# A nanobody against a Rhodococcus winged helix-turn-helix protein

How can a binder hold a surface that mixes exposed backbone, small nonpolar side chains and charges of both signs? This site, on a winged helix-turn-helix domain-containing protein from Rhodococcus, poses that problem. Backbone groups need well-placed hydrogen-bond partners, nonpolar patches need covering, and charges need water or a counter-charge. Every structure and binding effect described here comes from computation, not experiment.

Target sequence: MSGLQASGQRTPLWEAYLMADPNKTPNLPSHHHMAWPTLVVMKRLDRPVTNKEANQLVAAELGLSPDQVALRRGNTSRTVLDYRLAWSRTLLRGIGAIENVGPALWVITERGRLVTEEDVAAVSATMLREFVERQAHRRQG

Starting nanobody: EVQLVESGGGLVQAGGSLRLSCVASGITGGLDNMAWYRQPPGNERDWVATIYGESIYYADSVKGRFTVSRDNAKNTLYLQMNSLEPEDTATYYCWDNLHRIWGQGTLVTVSS

Backbone model:
């Protein structure tokens, strides 16, 4: 277990072992893998969706268990699922597939209606980092 | 400065109707990306309705009962609320997504 390993691999927190031990931690998809299901749900609704509703609908779309949905992110009140789904929306926003139209409220764009699963899969880590940096600059002014 | 001022709230019996207004001042563009939210007593703000371009969207809980419209000449967004229920009791807020500002809110109380 991580307590017997070199500390250089990561800084293990007692909460982090739940996420680092695949035999004891519910398996959750990455934010990248959940980006397409997020867009599928939004295409199906044909209306804006809140963060909360989007998270619930994606969990249902993927058939996630109550344990997977409830898994907390360290000592925070935020679940691992909600955290990763926020990154999924960041990815979709970055490629212009969805747009923020109010606090915690998202709409699919005209471009987003044409986005394919292959388009989503093609988004690289470098592209995502660039999207995040652009957003941080806008918020700083 | 851009400011949003809601009005038209008040006390109304269940089944009644009320029309809210949101007057936007200092806006140089149209009302193309605006929304109504509401905050029930002791609860978080909930989305009610959105104008996005030429599309108008409603939360499922109000669809068929509430209608959003706008008058760009008066820089005013409207929310017509029909068939009101006690669960519609809330402070109603206008949101301008382009300028990312809220109005001050207008209280709607629906008595049973």
């Amino acid at each position: 277990m991580s307590g017997l390993q070199a500390s250089g691999q990561r800084t293990p927190l007692w909460e982090a072992y739940l996420m680092a031990d695949p035999n004891k931690t519910p398996n959750l998809p990455s934010h990248h893998h959940m980006a397409w299901p997020t867009l599928v749900v939004m295409k199906r609704l044909d209306r804006p969706v809140t963060n909360k509703e989007a998270n619930q609908l994606v969990a249902a779309e993927l058939g996630l268990s109550p344990d997977q949905v409830a898994l907390r992110r360290g000592n925070t009140s935020r679940t691992v699922l909600d955290y990763r789904l926020a990154w999924s929306r960041t990815l979709l926003r970055g490629i212009g597939a969805i747009e923020n139209v109010g606090p915690a409220l998202w709409v699919i764009t005209e471009r987003g209606r044409l986005v394919t699963e292959e388009d989503v899969a093609a988004v690289s880590a470098t592209m995502l980092r660039e999207f995040v940096e652009r957003q941080a600059h806008r918020r700083q002014g | 400065e851009v400011q949003l001022v809601e009005s038209g709230g008040g006390l109304v019996q269940a089944g009644g109707s009320l029309r809210l207004s949101c007057v936007a001042s200092g806006i140089t563009g149209g009302l193309d990306n605006m929304a109504w939210y509401r905050q029930p007593p002791g609860n978080e703000r909930d989305w009610v309705a959105t104008i996005y371009g030429e599309s108008i969207y409603y939360a499922d809980s109000v669809k068929g009962r509430f209608t959003v419209s706008r008058d760009n000449a008066k820089n005013t967004l409207y929310l017509q609320m029909n068939s009101l229920e006690p669960e519609d009791t809330a402070t109603y807020y206008c949101w301008d997504n382009l300028h990312r500002i809220w109005g001050q809110g207008t209280l709607v109380t629906v008595s049973s």

Numbering runs sequentially along each chain, not by an antibody scheme. Replacements are always in the nanobody, and each variant is made from and compared with the best design so far.

Initially, the nanobody's Tyr37, Trp95 and Trp102 surround target Pro103, and its Asn97 reaches the neighboring backbone. Its Trp47 and Tyr57 cover target Pro48, while its Asp60 forms a salt bridge with target Arg47.

## CDR2 and the rim of the site

What follows from Glu54→Ser/Ser55→Lys/Leu98→Arg, at positions with no steady target contact? Predicted binding is essentially unchanged, and the starting design stays. Lys55 grazes target Asp46, Ser54 and Arg98 find no lasting partner, and the Asp60 salt bridge is lost. The individual effects could be small or could cancel.

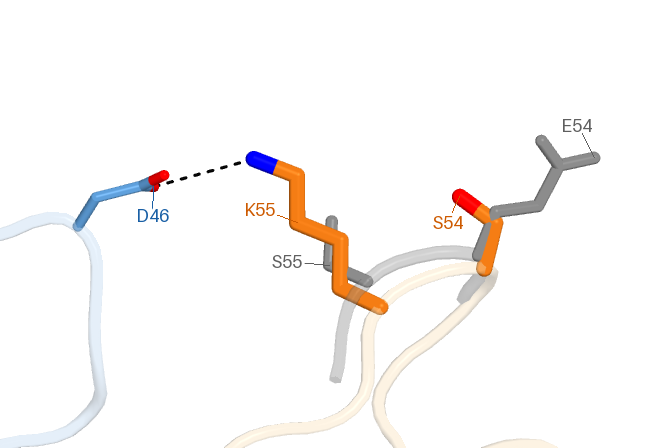
Ser55→Lys and Glu54→Ser near target Asp46, with old side chains gray, new ones orange and target residues blue. Only one of the repeated predictions is pictured each time, with dashes for its possible hydrogen bonds; the text follows the consensus of the predictions, so the two can differ.

Tyr58 only brushes target Arg47, so what does Tyr58→Asp do? Predicted affinity is lower. Asp58 makes no steady contact. The Asp60 salt bridge disappears, as do hydrogen bonds from Tyr37 to target Pro103 and from Tyr52 to target Glu99. Meanwhile, the nanobody's Asn33 bonds to the backbone of target Asn100 and joins Thr50 against target Val101. Losing a largely nonpolar side chain may disturb local packing.

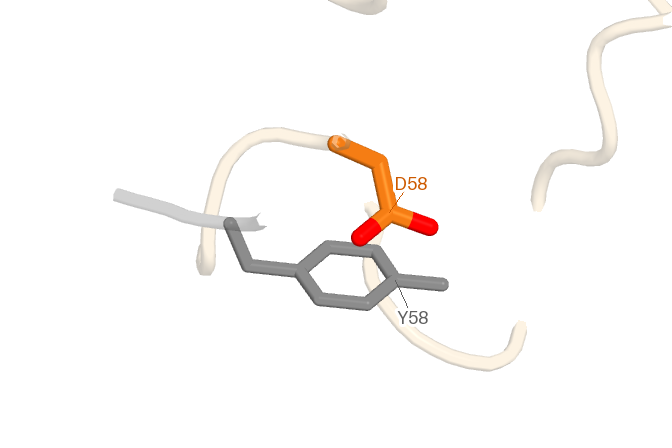
Tyr58→Asp, with no target residue close enough to draw.

How does Glu54→Ser fare alone, given that Glu54 has no steady partner? Predicted affinity stays about level, and the replacement is not kept. Ser54 also stays clear of the target, suggesting that this charge matters little.

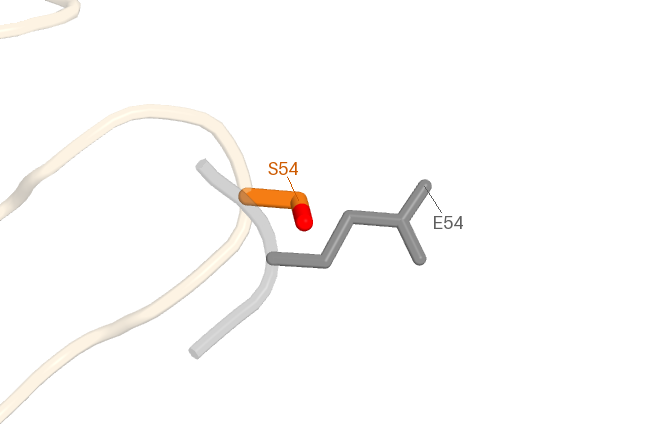
Glu54→Ser, with no target residue in range.

## CDR3 and CDR1

Trp95 lies against target Gly102 and Pro103. What happens with Trp95→Val? Predicted binding is sharply reduced, and the variant cannot be placed reliably on the target. Valine is probably too small to cover what the broad indole ring does.

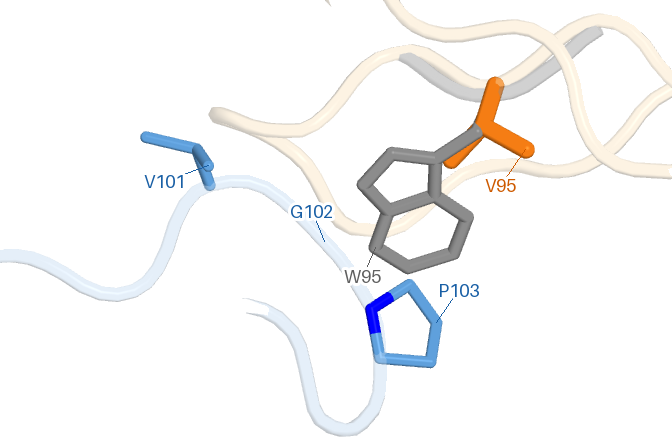
Trp95→Val laid onto the earlier design's pose, with target Val101, Gly102 and Pro103.

What about Asp32→Ile, at a CDR1 residue lacking steady target contact? It is predicted to diminish binding greatly, leaving no trustworthy pose. Contacts do not explain this, though aspartate might support the loop's shape.

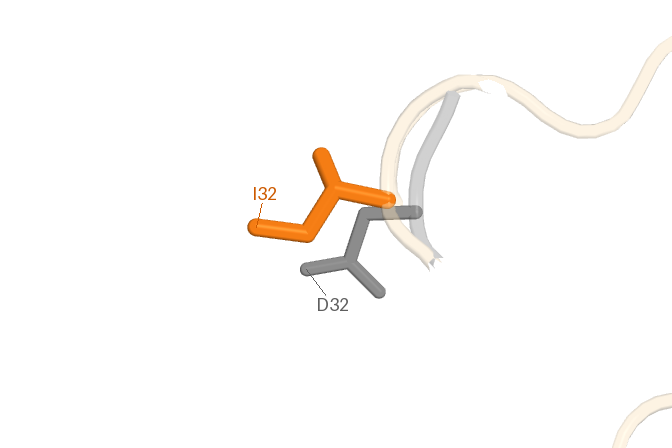
Asp32→Ile, with no target residue near enough to show.

## CDR2 and CDR3 around the target strand

Ser55 has no lasting contact, so what does Ser55→Lys do by itself? Predicted affinity is higher, making this the best design so far. Lys55 just reaches target Glu110, perhaps adding a weak attraction. The surrounding contacts rearrange as they did with Tyr58→Asp, so that rearrangement alone cannot explain the gain.

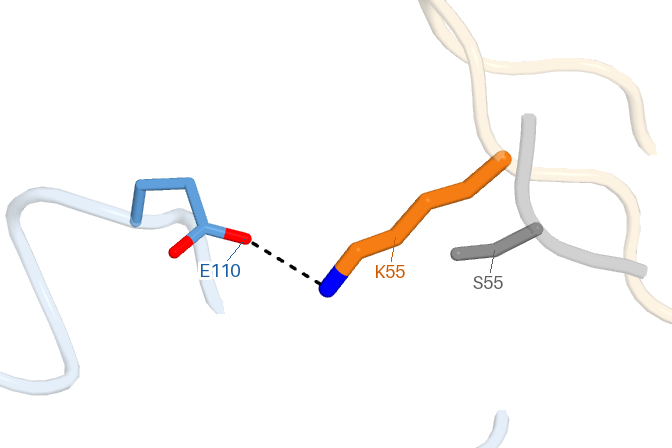
Ser55→Lys beside target Glu110.

Asn97 hydrogen-bonds to the backbone of target Asn100 and Gly102, makes a further bond to Asn100, and rests on Asn100 and Val101. What is the effect of Asn97→Gln? Predicted binding is improved, and Gln97 is carried forward with Lys55. It keeps the hydrogen bonds and the Val101 packing. The Tyr37 and Tyr52 hydrogen bonds and the Asp60 salt bridge return, while the Asn33 contacts and Thr50's packing on Val101 go. The longer amide may reach its partners at a spacing that better suits the whole interface.

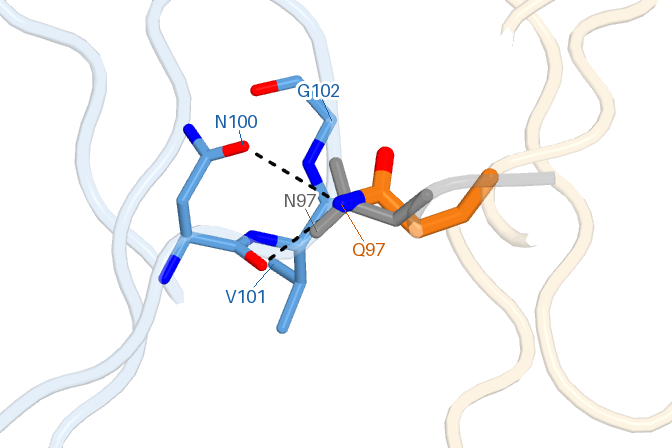
Asn97→Gln with target Asn100, Val101 and Gly102.

With Tyr58 still skimming target Arg47, how does Tyr58→Arg compare? Predicted affinity falls. Arg58 makes the same faint contact. Since aspartate also fared worse, the position may tolerate charge of either sign poorly.

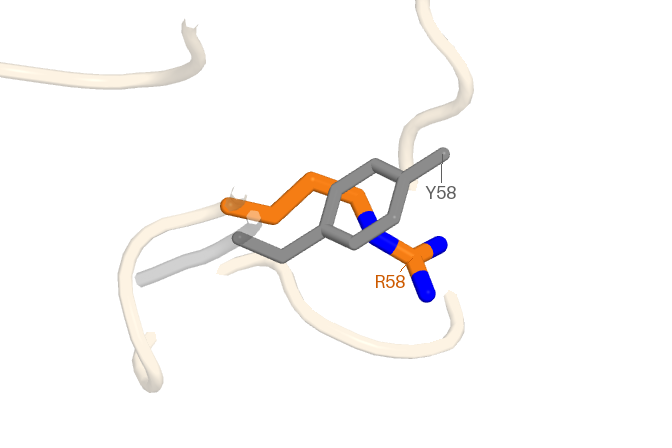
Tyr58→Arg, with no target residue within drawing distance.

Tyr52 hydrogen-bonds to target Glu99 and packs against Glu99, Val101 and Val107. What comes of Tyr52→Val? Predicted binding is about the same, and tyrosine stays. Val52 retains only a light touch on Val101, so the ring and its hydrogen bond apparently give little net benefit.

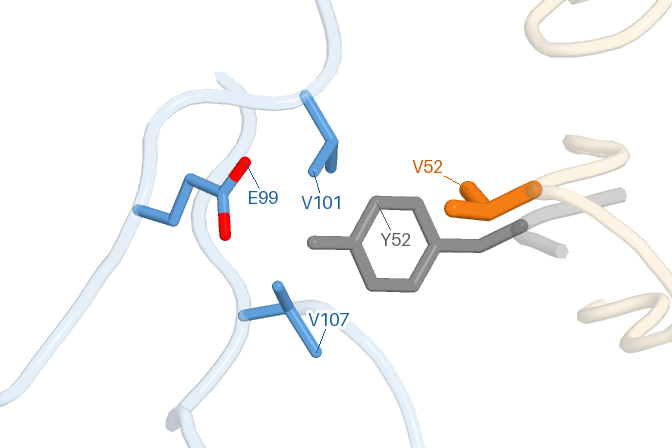
Tyr52→Val with target Glu99, Val101 and Val107.

Thr50 grazes target Leu105, Tyr52 has those same partners, and Leu98 has none. What does Thr50→Ser/Tyr52→Leu/Leu98→Arg do? The combination is predicted to boost binding, and all three replacements enter the best design so far. Ser50 still grazes Leu105, Leu52 packs against target Val101, and Arg98 makes no steady contact. Leucine may fit the nonpolar valine well, but no replacement can be credited separately.

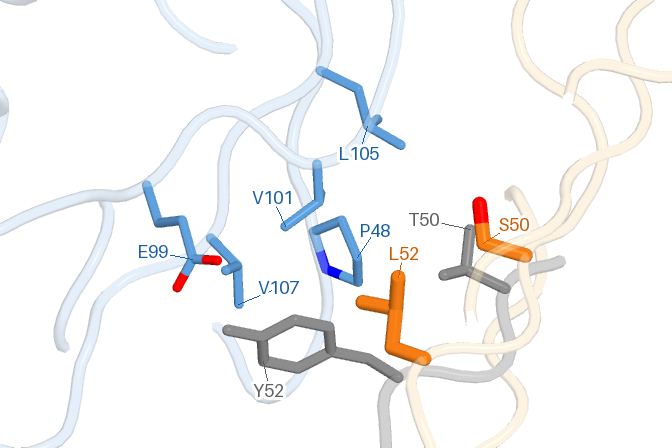
Tyr52→Leu and Thr50→Ser with target Pro48, Glu99, Val101, Leu105 and Val107.

## Beside the target's proline loops

What does Tyr58→Phe change at the light contact with target Arg47? Predicted affinity is about equal, and Tyr58 is retained. Phenylalanine touches Arg47 just as lightly, so the hydroxyl seems dispensable.

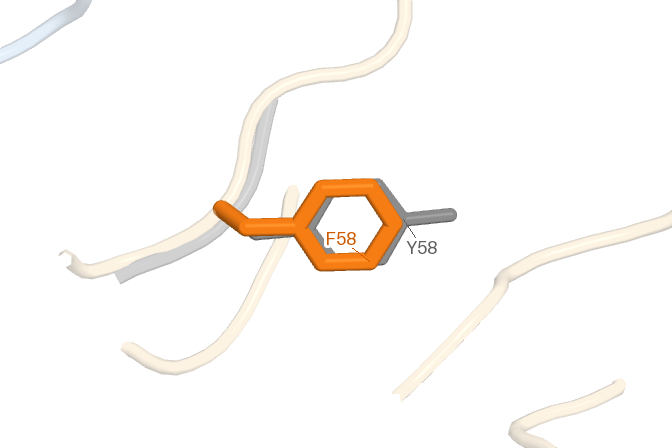
Tyr58→Phe, with no target residue close enough to appear.

Trp95 now packs on target Pro103. How does Trp95→Ile fare? Predicted binding is reduced. Ile95 has no steady contact, and the pose shifts. Trp47 leaves target Thr50, and Tyr57 and Asp60 leave target Arg47. In exchange, Asn33, Tyr37 and Ser50 gain contacts along target Asn100 to Gly102. As with valine, a branched aliphatic side chain seems a poor substitute for a ring against proline.

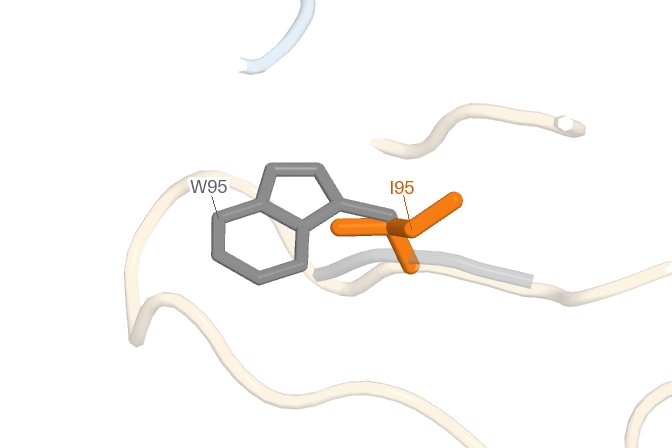
Trp95→Ile, with the old binder laid onto the new pose and no target residue in range.

Ser50 brushes target Leu105, Leu52 rests on target Val101, and Glu54 has no steady partner. What follows from Ser50→Thr/Leu52→Asn/Glu54→Ser? Predicted affinity is lower. Thr50 keeps the light contact, Ser54 gains none, and Asn52 only skims target Glu99, Val101 and Val107. Ser54 was neutral earlier, so a polar amide facing valines is a plausible cause, although Thr50 may contribute.

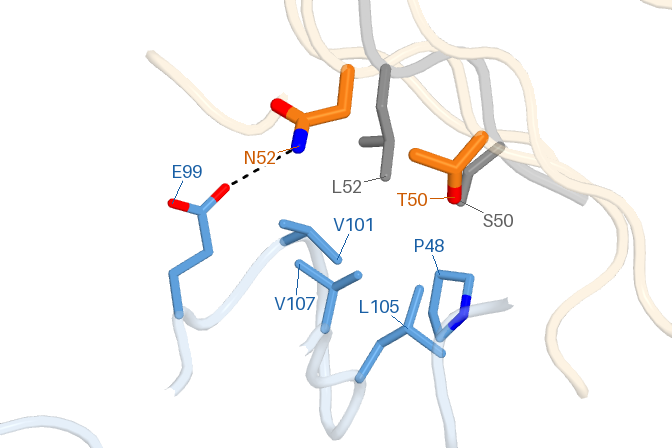
Leu52→Asn and Ser50→Thr with target Pro48, Glu99, Val101, Leu105 and Val107.

Leu52 meets target Val101, Tyr57 covers target Arg47 and Pro48, and Tyr58 grazes Arg47. What results from Leu52→Tyr/Tyr57→Met/Tyr58→Asn? Together they are predicted to diminish binding greatly. Tyr52 regains its earlier contacts and Asn58 still grazes Arg47, but Met57 holds only Pro48. Trp47 also loses target Thr50, while Trp95 gains target Gly102. The missing ring at 57 may matter, though this variant does not isolate it.

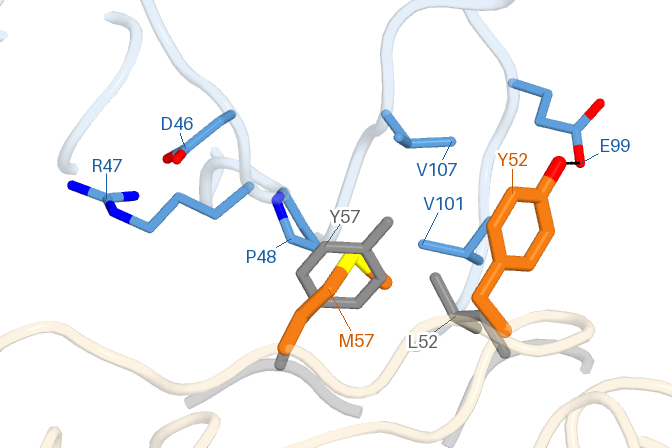
Leu52→Tyr and Tyr57→Met with target Asp46, Arg47, Pro48, Glu99, Val101 and Val107.

What happens when Tyr57→Lys alone replaces the ring lying on target Arg47 and Pro48? Predicted affinity is far lower. Lys57 finds no steady partner, and the nanobody adopts a different pose. An aromatic face can pack against both arginine and proline, whereas lysine offers no such face and may be repelled by Arg47.

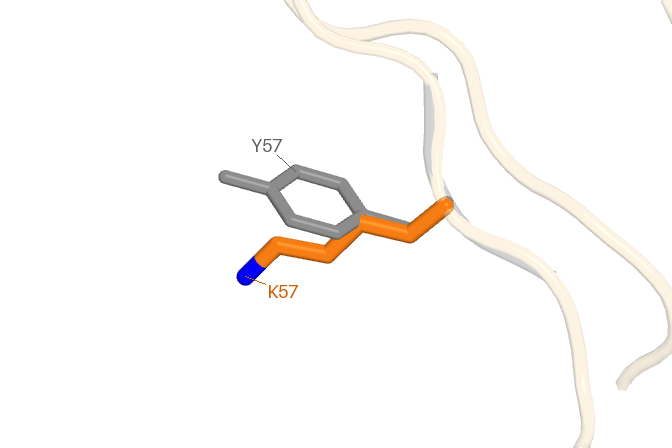
Tyr57→Lys, with the old binder laid onto the new pose and no target residue near enough to draw.

Ser50 skims target Leu105, Leu52 contacts target Val101, and Tyr57 sits on target Arg47 and Pro48. How does Ser50→Asp/Leu52→Pro/Tyr57→Leu turn out? Predicted binding is greatly reduced. In a different pose, Asp50 forms a salt bridge with Arg47, while Pro52 and Leu57 lack steady contacts. The new ion pair apparently cannot offset the lost packing, and proline may also distort CDR2.

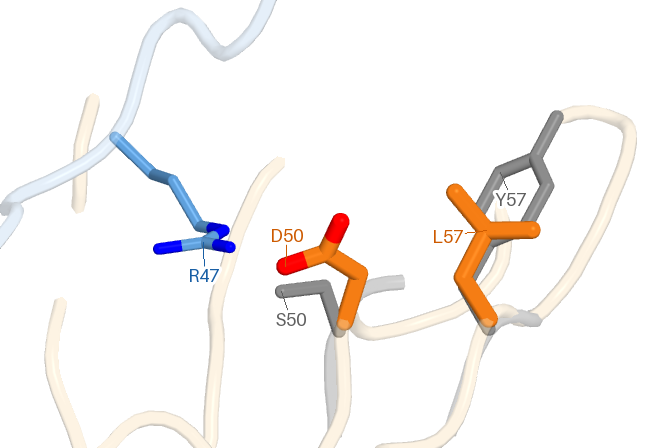
Tyr57→Leu and Ser50→Asp near target Arg47, with the old binder laid onto the new pose.

What does Tyr58→Leu do where the ring lightly meets target Arg47? Predicted binding is essentially unchanged, and tyrosine remains. Leu58 preserves the faint contact, suggesting that nonpolar bulk is enough here.

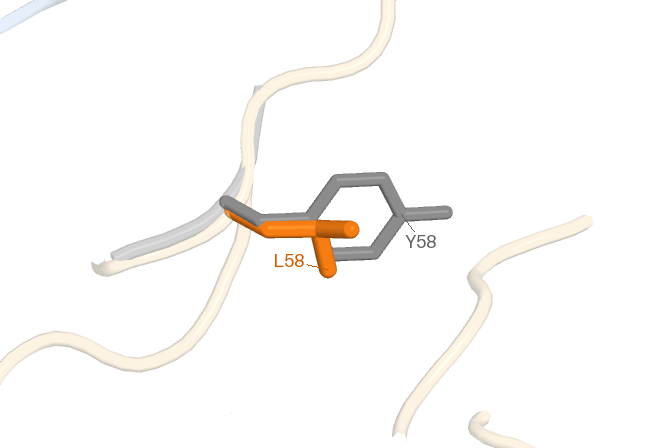
Tyr58→Leu, with no target residue close enough to show.

## The whole interface

The best design overall carries Thr50→Ser/Tyr52→Leu/Ser55→Lys/Asn97→Gln/Leu98→Arg. Its predicted affinity is far higher than that of the start, and its interface is modelled with confidence.

Final nanobody: EVQLVESGGGLVQAGGSLRLSCVASGITGGLDNMAWYRQPPGNERDWVASILGEKIYYADSVKGRFTVSRDNAKNTLYLQMNSLEPEDTATYYCWDQRHRIWGQGTLVTVSS

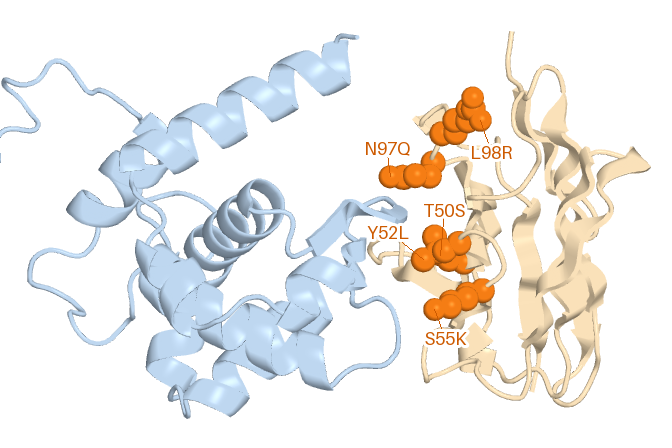
The final complex, with the target pale blue, the binder pale orange and side chains that differ from the start as orange spheres.

The predictions favor aromatic cover for the target's two prolines. Nanobody Trp95, Tyr37 and Trp102 meet target Pro103, with Tyr37 also bonding to its backbone. Nanobody Tyr57 covers target Arg47 and Pro48, and Trp47 covers target Pro48, Thr50 and Leu105. Of these rings, only Trp95 and Tyr57 were varied, and every variant lacking either has lower predicted affinity.

Along target Asn100 to Gly102, the predictions favor the longer amide of Gln97. Position 52 accepts tyrosine or valine against target Val101, and leucine there belongs to the best combination, alongside Ser50 and Arg98. Lys55 helps at the rim when introduced alone. Nanobody Asp60 pairs with target Arg47 but lies near target Glu53, and nanobody Arg100 lies near target Arg139. Neither like-charge pair was probed.

The predictions argue against smaller aliphatic side chains at nanobody position 95, losing the ring at 57 and placing isoleucine at 32. At position 58, they favor tyrosine, phenylalanine or leucine over a charge of either sign.